# Designing a nanobody against a DUF2958 domain

Exposed aromatic side chains pose a problem of fit: a binder has to shield their rings from water without crowding them or stranding nearby polar groups. The site studied here, on a DUF2958 domain-containing protein from an uncultured Caudovirales phage, offers several such rings, mostly on loops. Every structure and every statement about binding comes from computation, not measurement.

Target sequence: METQKAKRKHQLLTQEIKAKLQPLYNSEKHPEMEAIAQVKFFSPYSQWTWYAIEFDGVDTFWGLVDGFEMEYGYFSYSELEAVSVFGGVPAVERDCYWSPRPVKEIEAEILSRAVRV

Starting nanobody: QVQLVESGGGSVQAGGSLRLSCAASGRDFSTLVMAWFRQAPGKERENVAVIFPRGGSTYYAESVKGRFTISRDNAKNTVYLQMNSLKPEDTAVYYCAAEDLGGNPFESSEENIYWGQGTQVTVSS

Co-folded model of the target and the binder:
Amino acid sequence: METQKAKRKHQLLTQEIKAKLQPLYNSEKHPEMEAIAQVKFFSPYSQWTWYAIEFDGVDTFWGLVDGFEMEYGYFSYSELEAVSVFGGVPAVERDCYWSPRPVKEIEAEILSRAVRV
Amino acid sequence: QVQLVESGGGSVQAGGSLRLSCAASGRDFSTLVMAWFRQAPGKERENVAVIFPRGGSTYYAESVKGRFTISRDNAKNTVYLQMNSLKPEDTAVYYCAAEDLGGNPFESSEENIYWGQGTQVTVSS
Repeated sequence: METQKAKRKHQLLTQEIKAKLQPLYNSEKHPEMEAIAQVKFFSPYSQWTWYAIEFDGVDTFWGLVDGFEMEYGYFSYSELEAVSVFGGVPAVERDCYWSPRPVKEIEAEILSRAVRV
Repeated sequence: QVQLVESGGGSVQAGGSLRLSCAASGRDFSTLVMAWFRQAPGKERENVAVIFPRGGSTYYAESVKGRFTISRDNAKNTVYLQMNSLKPEDTAVYYCAAEDLGGNPFESSEENIYWGQGTQVTVSS
């Protein structure tokens, strides 16, 4: 069944957020600079959360992914855009109340929760 | 297997209100994405509203924003659709739907969707 894509309430990326994201490999080229996660995406029906640090301007992010495990890695803007329920209702959201933070702080918070059983 | 039973449909004059209910059973309700759909005669079935199990996140079709409110009561395994300021174009069979993805955001498919039998809503001028 071809489904019409439902209109997203909030864009995953705005021009402002794109302007703040660093280019790919910036953290590798500049290890002395603190890496900042500029945007948080999340699934409202799972624990999955994506913290984007770098973006190639087109589709590829690099950042911290808190899914079944916490990992640094690449993830796709178009794949997040395509995540849906009911054949077309977008199911990955940008956290509009979240502010950019050092990724090391986010990592430490995630690890702290995992240790508290 | 999820069973969904809708109630609350009926006839009402334009400008009126109705509240639809959908009782779910058979699976853990707290993990289900719940939705209302509607189908008017001669039209394709369309999504009206979605409510996600976490964070209170909701989605509404543009045609109902500001007039309809979806909500859920996890203690009663029930999802509701409060319909205010009803218009004749809201006339349709309304279906409750549930999707269970098991916590994996990438596994959506039609085979994971459960449907109720529908309840008629008729709005007269």

Numbering is sequential along each chain, with no antibody scheme. All edits are in the nanobody, and each design is built on the running best and compared with it.

## The CDRs around the target's loops

The first design is V33W/S57I/E99F. V33 in CDR1 rests against target Y45, V85 and F86, while S57 in CDR2 touches target P44 and hydrogen-bonds to target E93. E99 in CDR3 lies against target V85 and F86 and bonds to the latter's backbone. The combination is predicted to be severely damaging, and no reliable complex emerges. Two large rings may overfill the space near target F86, and two hydrogen-bonding side chains are gone, but the effects cannot be separated.

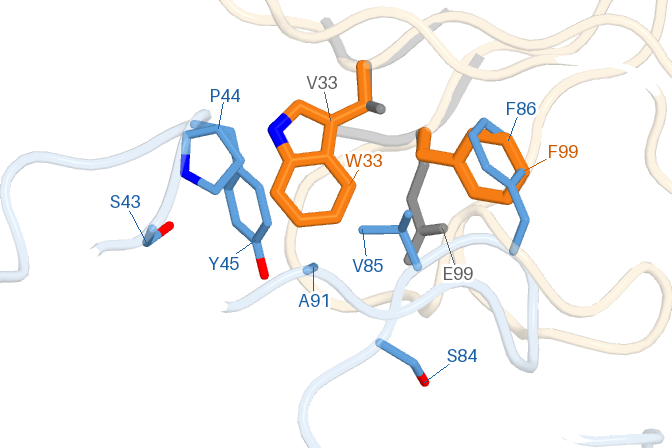
V33W and E99F laid onto the earlier pose near target Y45, V85 and F86, with old side chains gray, new ones orange and target residues blue. Dashes in these pictures mark polar contacts in a single prediction; a bond that most other predictions lack is treated as absent in the text.

F52L/R54S/P105A alters CDR2 and CDR3. F52 contacts target P44, Y45, V85 and A91; R54 runs along target residues 44 to 46, making backbone hydrogen bonds; P105 meets target Y45, W48 and W50. This design comes out behind in the prediction. The nanobody shifts, L52 moves to target residues 45 to 47, S54 loses steady contact, and A105 only grazes target S46. Three smaller side chains probably leave too little to hold the original pose.

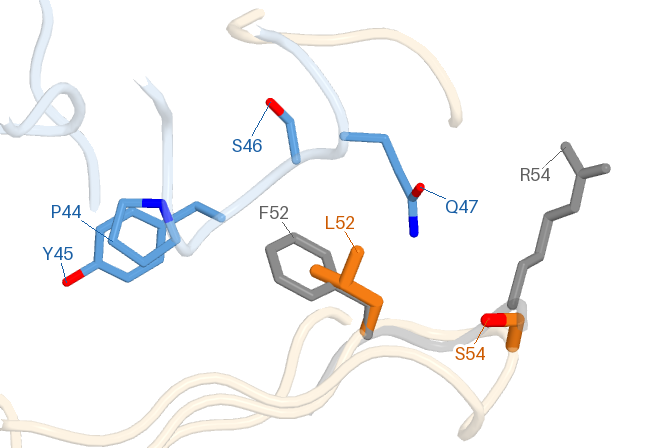
F52L and R54S beside target P44, Y45, S46 and Q47, with the old binder laid onto the new pose.

In Y59D/E110T, the CDR2 tyrosine being replaced lies against target A6 and V89, whereas E110 in CDR3 has no lasting partner. Predicted affinity falls. D59 hardly reaches target V89, and T110 also stays out of contact. The likelier cause is position 59, where a short, charged group replaces a ring on a nonpolar surface.

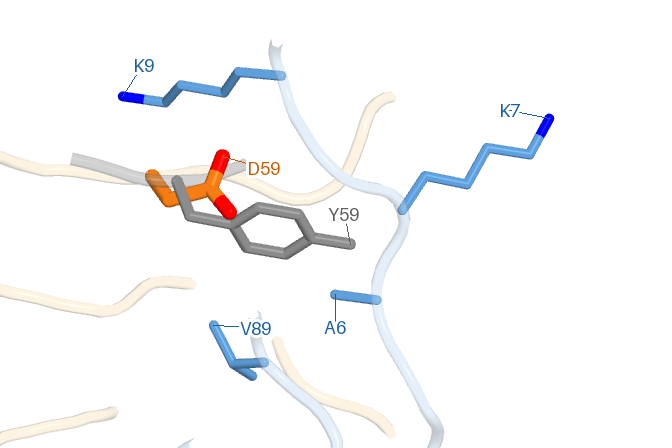
Y59D near target A6, K7, K9 and V89.

Next comes V33I/L101I/G103E. V33 sits among target Y45, V85 and F86; in CDR3, L101 touches target Y45 and G103 brushes target Y45, S46, W48 and F68. The edits are predicted to improve binding, and this becomes the running best. I33 keeps all of valine's partners, I101 adds target V85, and the E103 backbone bonds to target W48. Snugger packing or the new bond could be responsible.

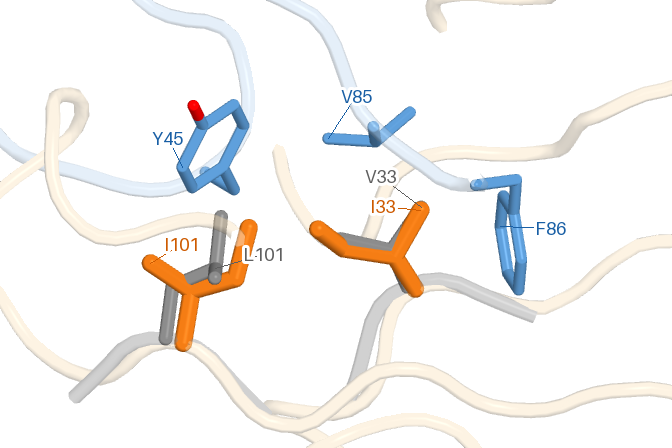
V33I and L101I against target Y45, V85 and F86.

## The surfaces around target F86 and W48

A35N changes a CDR1 alanine that lies against target F86. Predicted affinity drops steeply. N35 makes no steady contact, and the target's ring leaves nanobody I33 and V50 for E110 and W115. This single edit suggests that A35 lines a tight, nonpolar pocket with no room for a larger, polar amide.

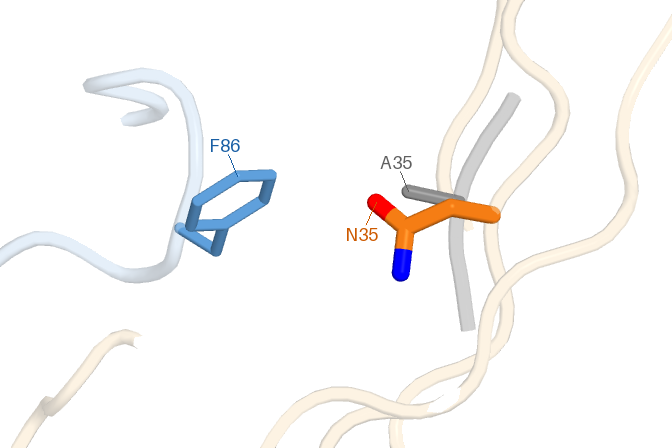
A35N beside target F86.

P105L/F106S changes two CDR3 neighbors. P105 touches target Y45 and W48, with a backbone hydrogen bond to Y45, and F106 covers target W48, W50 and V83. The pair outperforms the running best in silico and replaces it. L105 now spans all four target residues, while S106 pairs backbone to backbone with target S84. Nanobody N104 takes over the bond to target Y45, and E103 gives up its bond to target W48 and rests on target S46. Leucine appears to inherit phenylalanine's role, freeing the next residue to align with the target's backbone, though neither edit is tested alone.

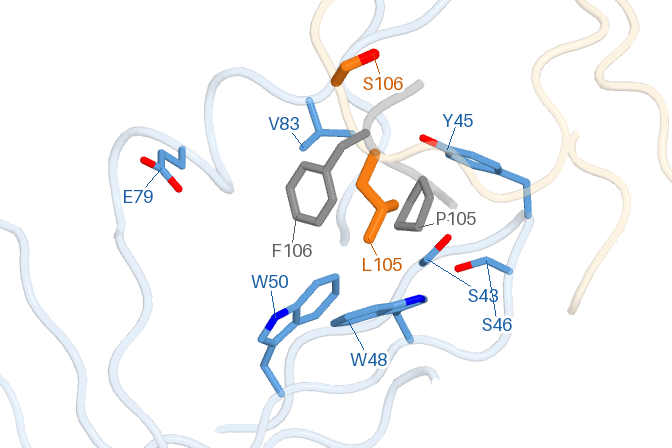
P105L and F106S near target Y45, W48, W50 and V83.

I33L/E103G/L105V acts on three contacts: I33 with target Y45, V85 and F86, E103 with target S46, and L105 with target Y45, W48, W50 and V83. The design comes out far behind in the prediction, without a dependable pose. Valine may be too short for the tryptophan patch, but any of the three edits could be responsible.

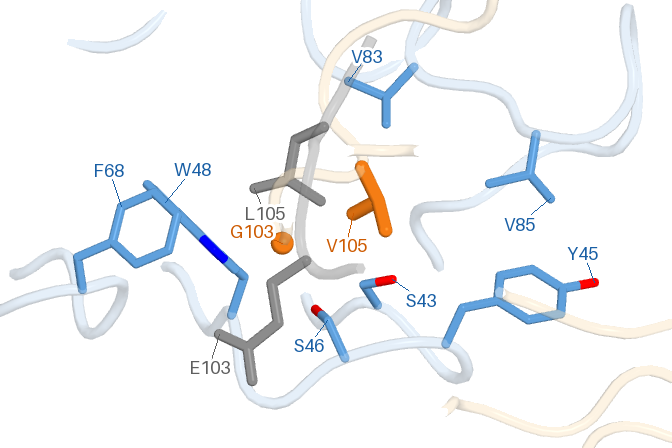
L105V and E103G near target Y45, S46, W48 and V83.

I33L alone swaps the isoleucine touching target Y45, V85 and F86 for its isomer. This is predicted to impair binding severely. L33 keeps target V85 and F86 but loses Y45, the nanobody shifts, and R54 lets go of target P44. Valine and isoleucine both branch at the beta carbon, whereas leucine branches one carbon farther out, so shape probably matters here as well as hydrophobicity. This edit could by itself account for the previous result.

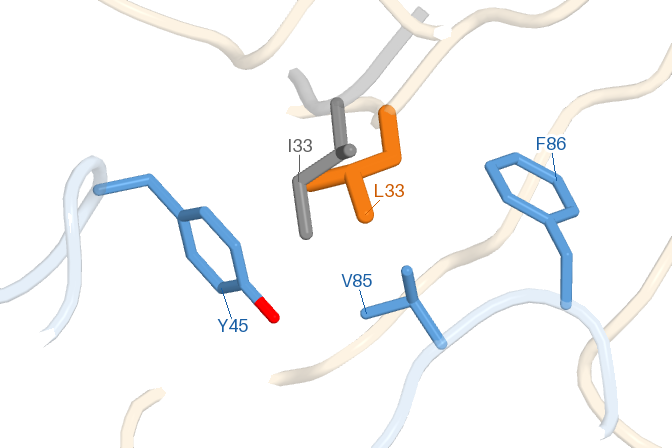
I33L beside target Y45, V85 and F86.

I33W/E99F puts rings at two positions that touch target V85 and F86; I33 also meets target Y45, and E99 bonds to the target F86 backbone. The design underperforms badly in silico, yielding no trustworthy complex. With S57 intact this time, the two rings alone suffice for the loss, plausibly through crowding and removal of glutamate's hydrogen bond.

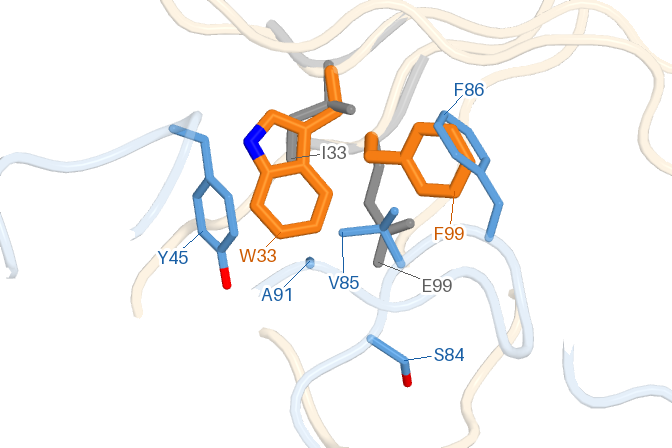
I33W and E99F laid onto the earlier pose near target Y45, V85 and F86.

I101L restores the starting residue at a position touching target Y45. The edit is predicted to be tolerated, with no real gain, so I101 stays. Leucine touches the same tyrosine, and nanobody E103 picks up target Q47. Position 101 seems indifferent to branching, which hints that the earlier gain came from V33I or G103E.

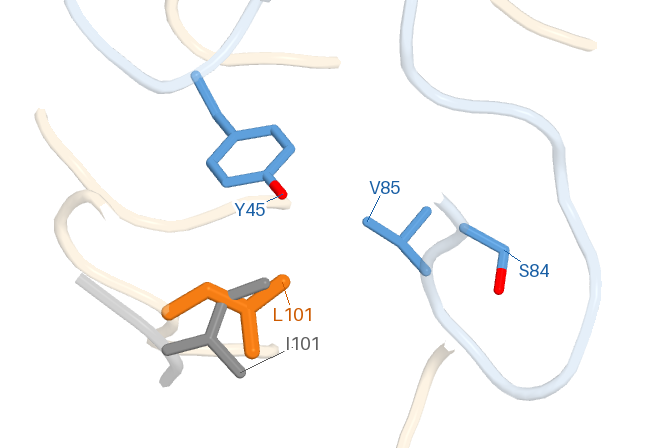
I101L near target Y45, S84 and V85.

## CDR2 and the edge of the site

T58D replaces a CDR2 threonine whose backbone hydrogen-bonds to target K9. Predicted affinity rises, and the edit joins the running best. D58 itself has no steady target contact. Nearby, R54 reaches target Q47, S57 gains a backbone bond to target E93, and Y59 moves from target A6 to K7. A resettling of CDR2 or attraction to the target's lysines might help, but the contacts do not establish a cause.

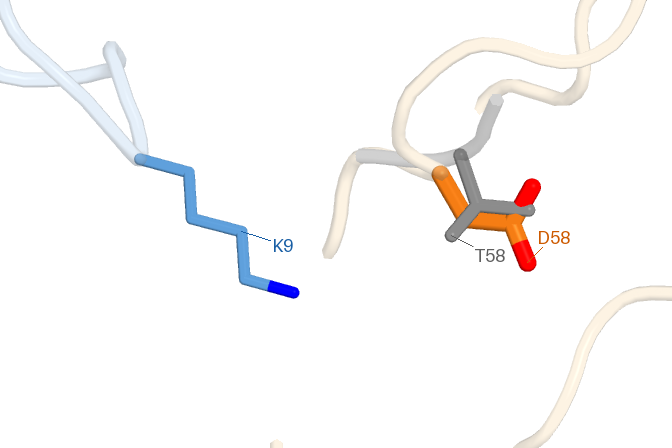
T58D near target K9.

G55V/S57A edits a glycine that skims target P44 and a serine that bonds to target E93 through both side chain and backbone. The pair is predicted to be highly damaging. V55 settles against target P44, but A57 has no lasting contact, and the nanobody's new contacts with target Q47 and K7 disappear. Alanine lacks a hydroxyl to offer the carboxylate, and valine may strain a turn suited to glycine; either could explain the loss.

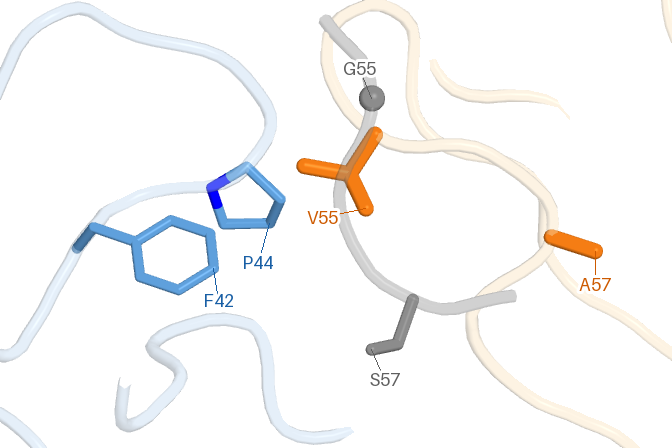
S57A and G55V near target F42 and P44, with the old binder laid onto the new pose.

Y59F removes the hydroxyl from a ring lying against target K7 and V89. Predicted affinity is essentially unchanged, and tyrosine is kept. F59 retains target V89 and trades K7 for A6. Together with the design containing Y59D, this suggests that the ring matters more than its hydroxyl.

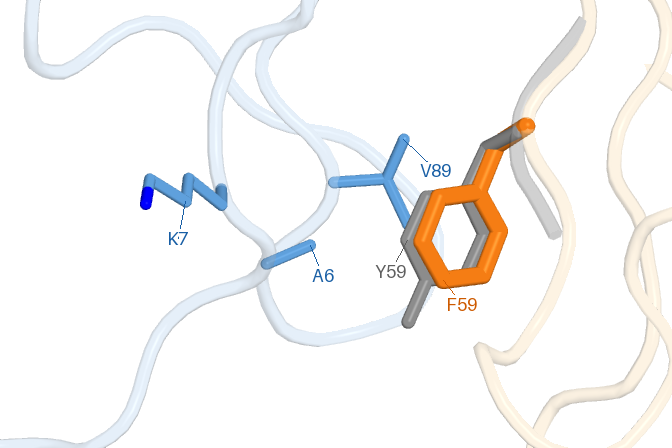
Y59F beside target A6, K7 and V89.

## Where CDR2 and CDR3 meet the target's backbone

R54G/N104Y/S106L changes three hydrogen-bonding residues. R54 follows target residues 44 to 47 and bonds to the backbone at P44 and S46, while N104 and S106 use their own backbones to bond to target Y45 and S84. Predicted affinity falls sharply. In a shifted pose, G54 makes no steady contact, Y104 only brushes target W48, and L106 moves onto target W48 and W50 while bonding to Y45. Nanobody S57 also loses target E93. The new packing apparently cannot repay the disrupted network, though no single edit can be blamed.

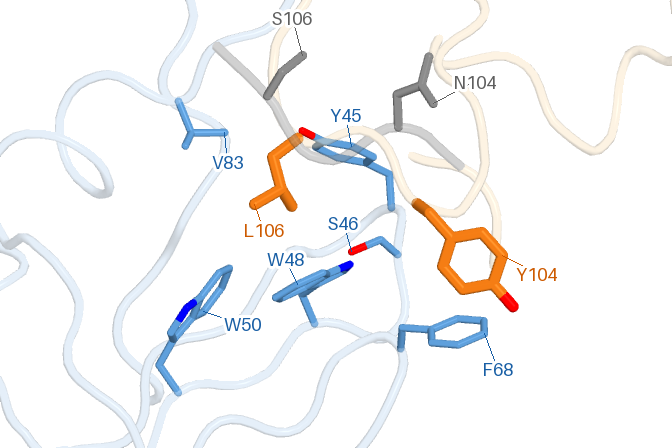
S106L and N104Y near target Y45, W48 and W50, with the old binder laid onto the new pose.

R54L/A97F/E99F replaces the arginine along target residues 44 to 47, a CDR3 alanine against target F86, and the glutamate bonded to that residue's backbone. The design lands far behind in the prediction, and no credible pose is found. Two added rings probably crowd target F86, while leucine cannot supply arginine's side-chain hydrogen bond.

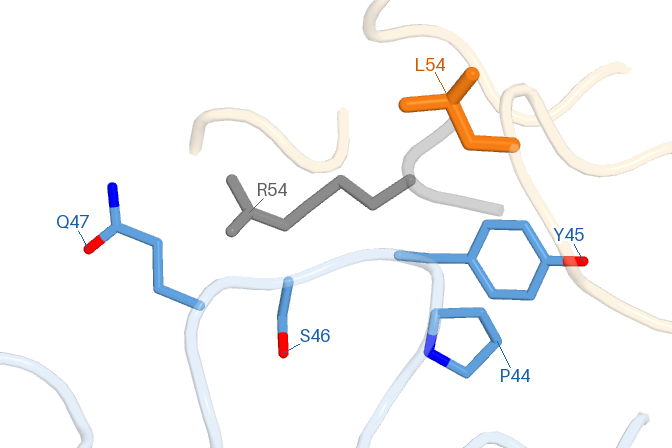
R54L beside target P44, Y45, S46 and Q47.

## What this target wants from a binder

The best design overall carries V33I/T58D/L101I/G103E/P105L/F106S. It comes out far ahead of the start in the prediction, with a confidently modelled interface.

Final nanobody: QVQLVESGGGSVQAGGSLRLSCAASGRDFSTLIMAWFRQAPGKERENVAVIFPRGGSDYYAESVKGRFTISRDNAKNTVYLQMNSLKPEDTAVYYCAAEDIGENLSESSEENIYWGQGTQVTVSS

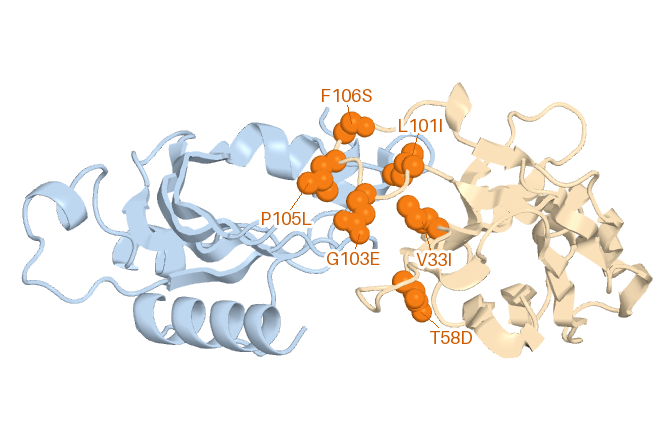
The final complex, with the target pale blue, the nanobody pale orange and side chains that differ from the start as orange spheres.

The predictions favor a close-fitting pocket for target F86, lined by nanobody I33, A35, F37, V50, A97 and I113. Position 33 does best with a beta-branched residue that also reaches target Y45, and position 35 with alanine rather than asparagine. Nanobody F52 and P53 help cover target Y45, as does either isoleucine or leucine at 101. Leucine at 105, paired with serine at 106, covers target W48, W50 and V83, and either tyrosine or phenylalanine at 59 covers target V89.

Around this core, the predictions favor keeping the hydrogen bonds from nanobody R54 to the target's P44 and S46 backbone, S57 to target E93, E99 to target F86, N104 to target Y45, and S106 and S108 to target S84. Evidence for these comes from combined edits or modelled contacts alone. Aspartate at 58 is favored despite lacking a steady contact.

The changes to avoid, by these predictions, are leucine at 33, asparagine at 35, extra rings around target F86, and combinations that strip the ring from 59 or trade hydrogen-bonding side chains for hydrophobic bulk.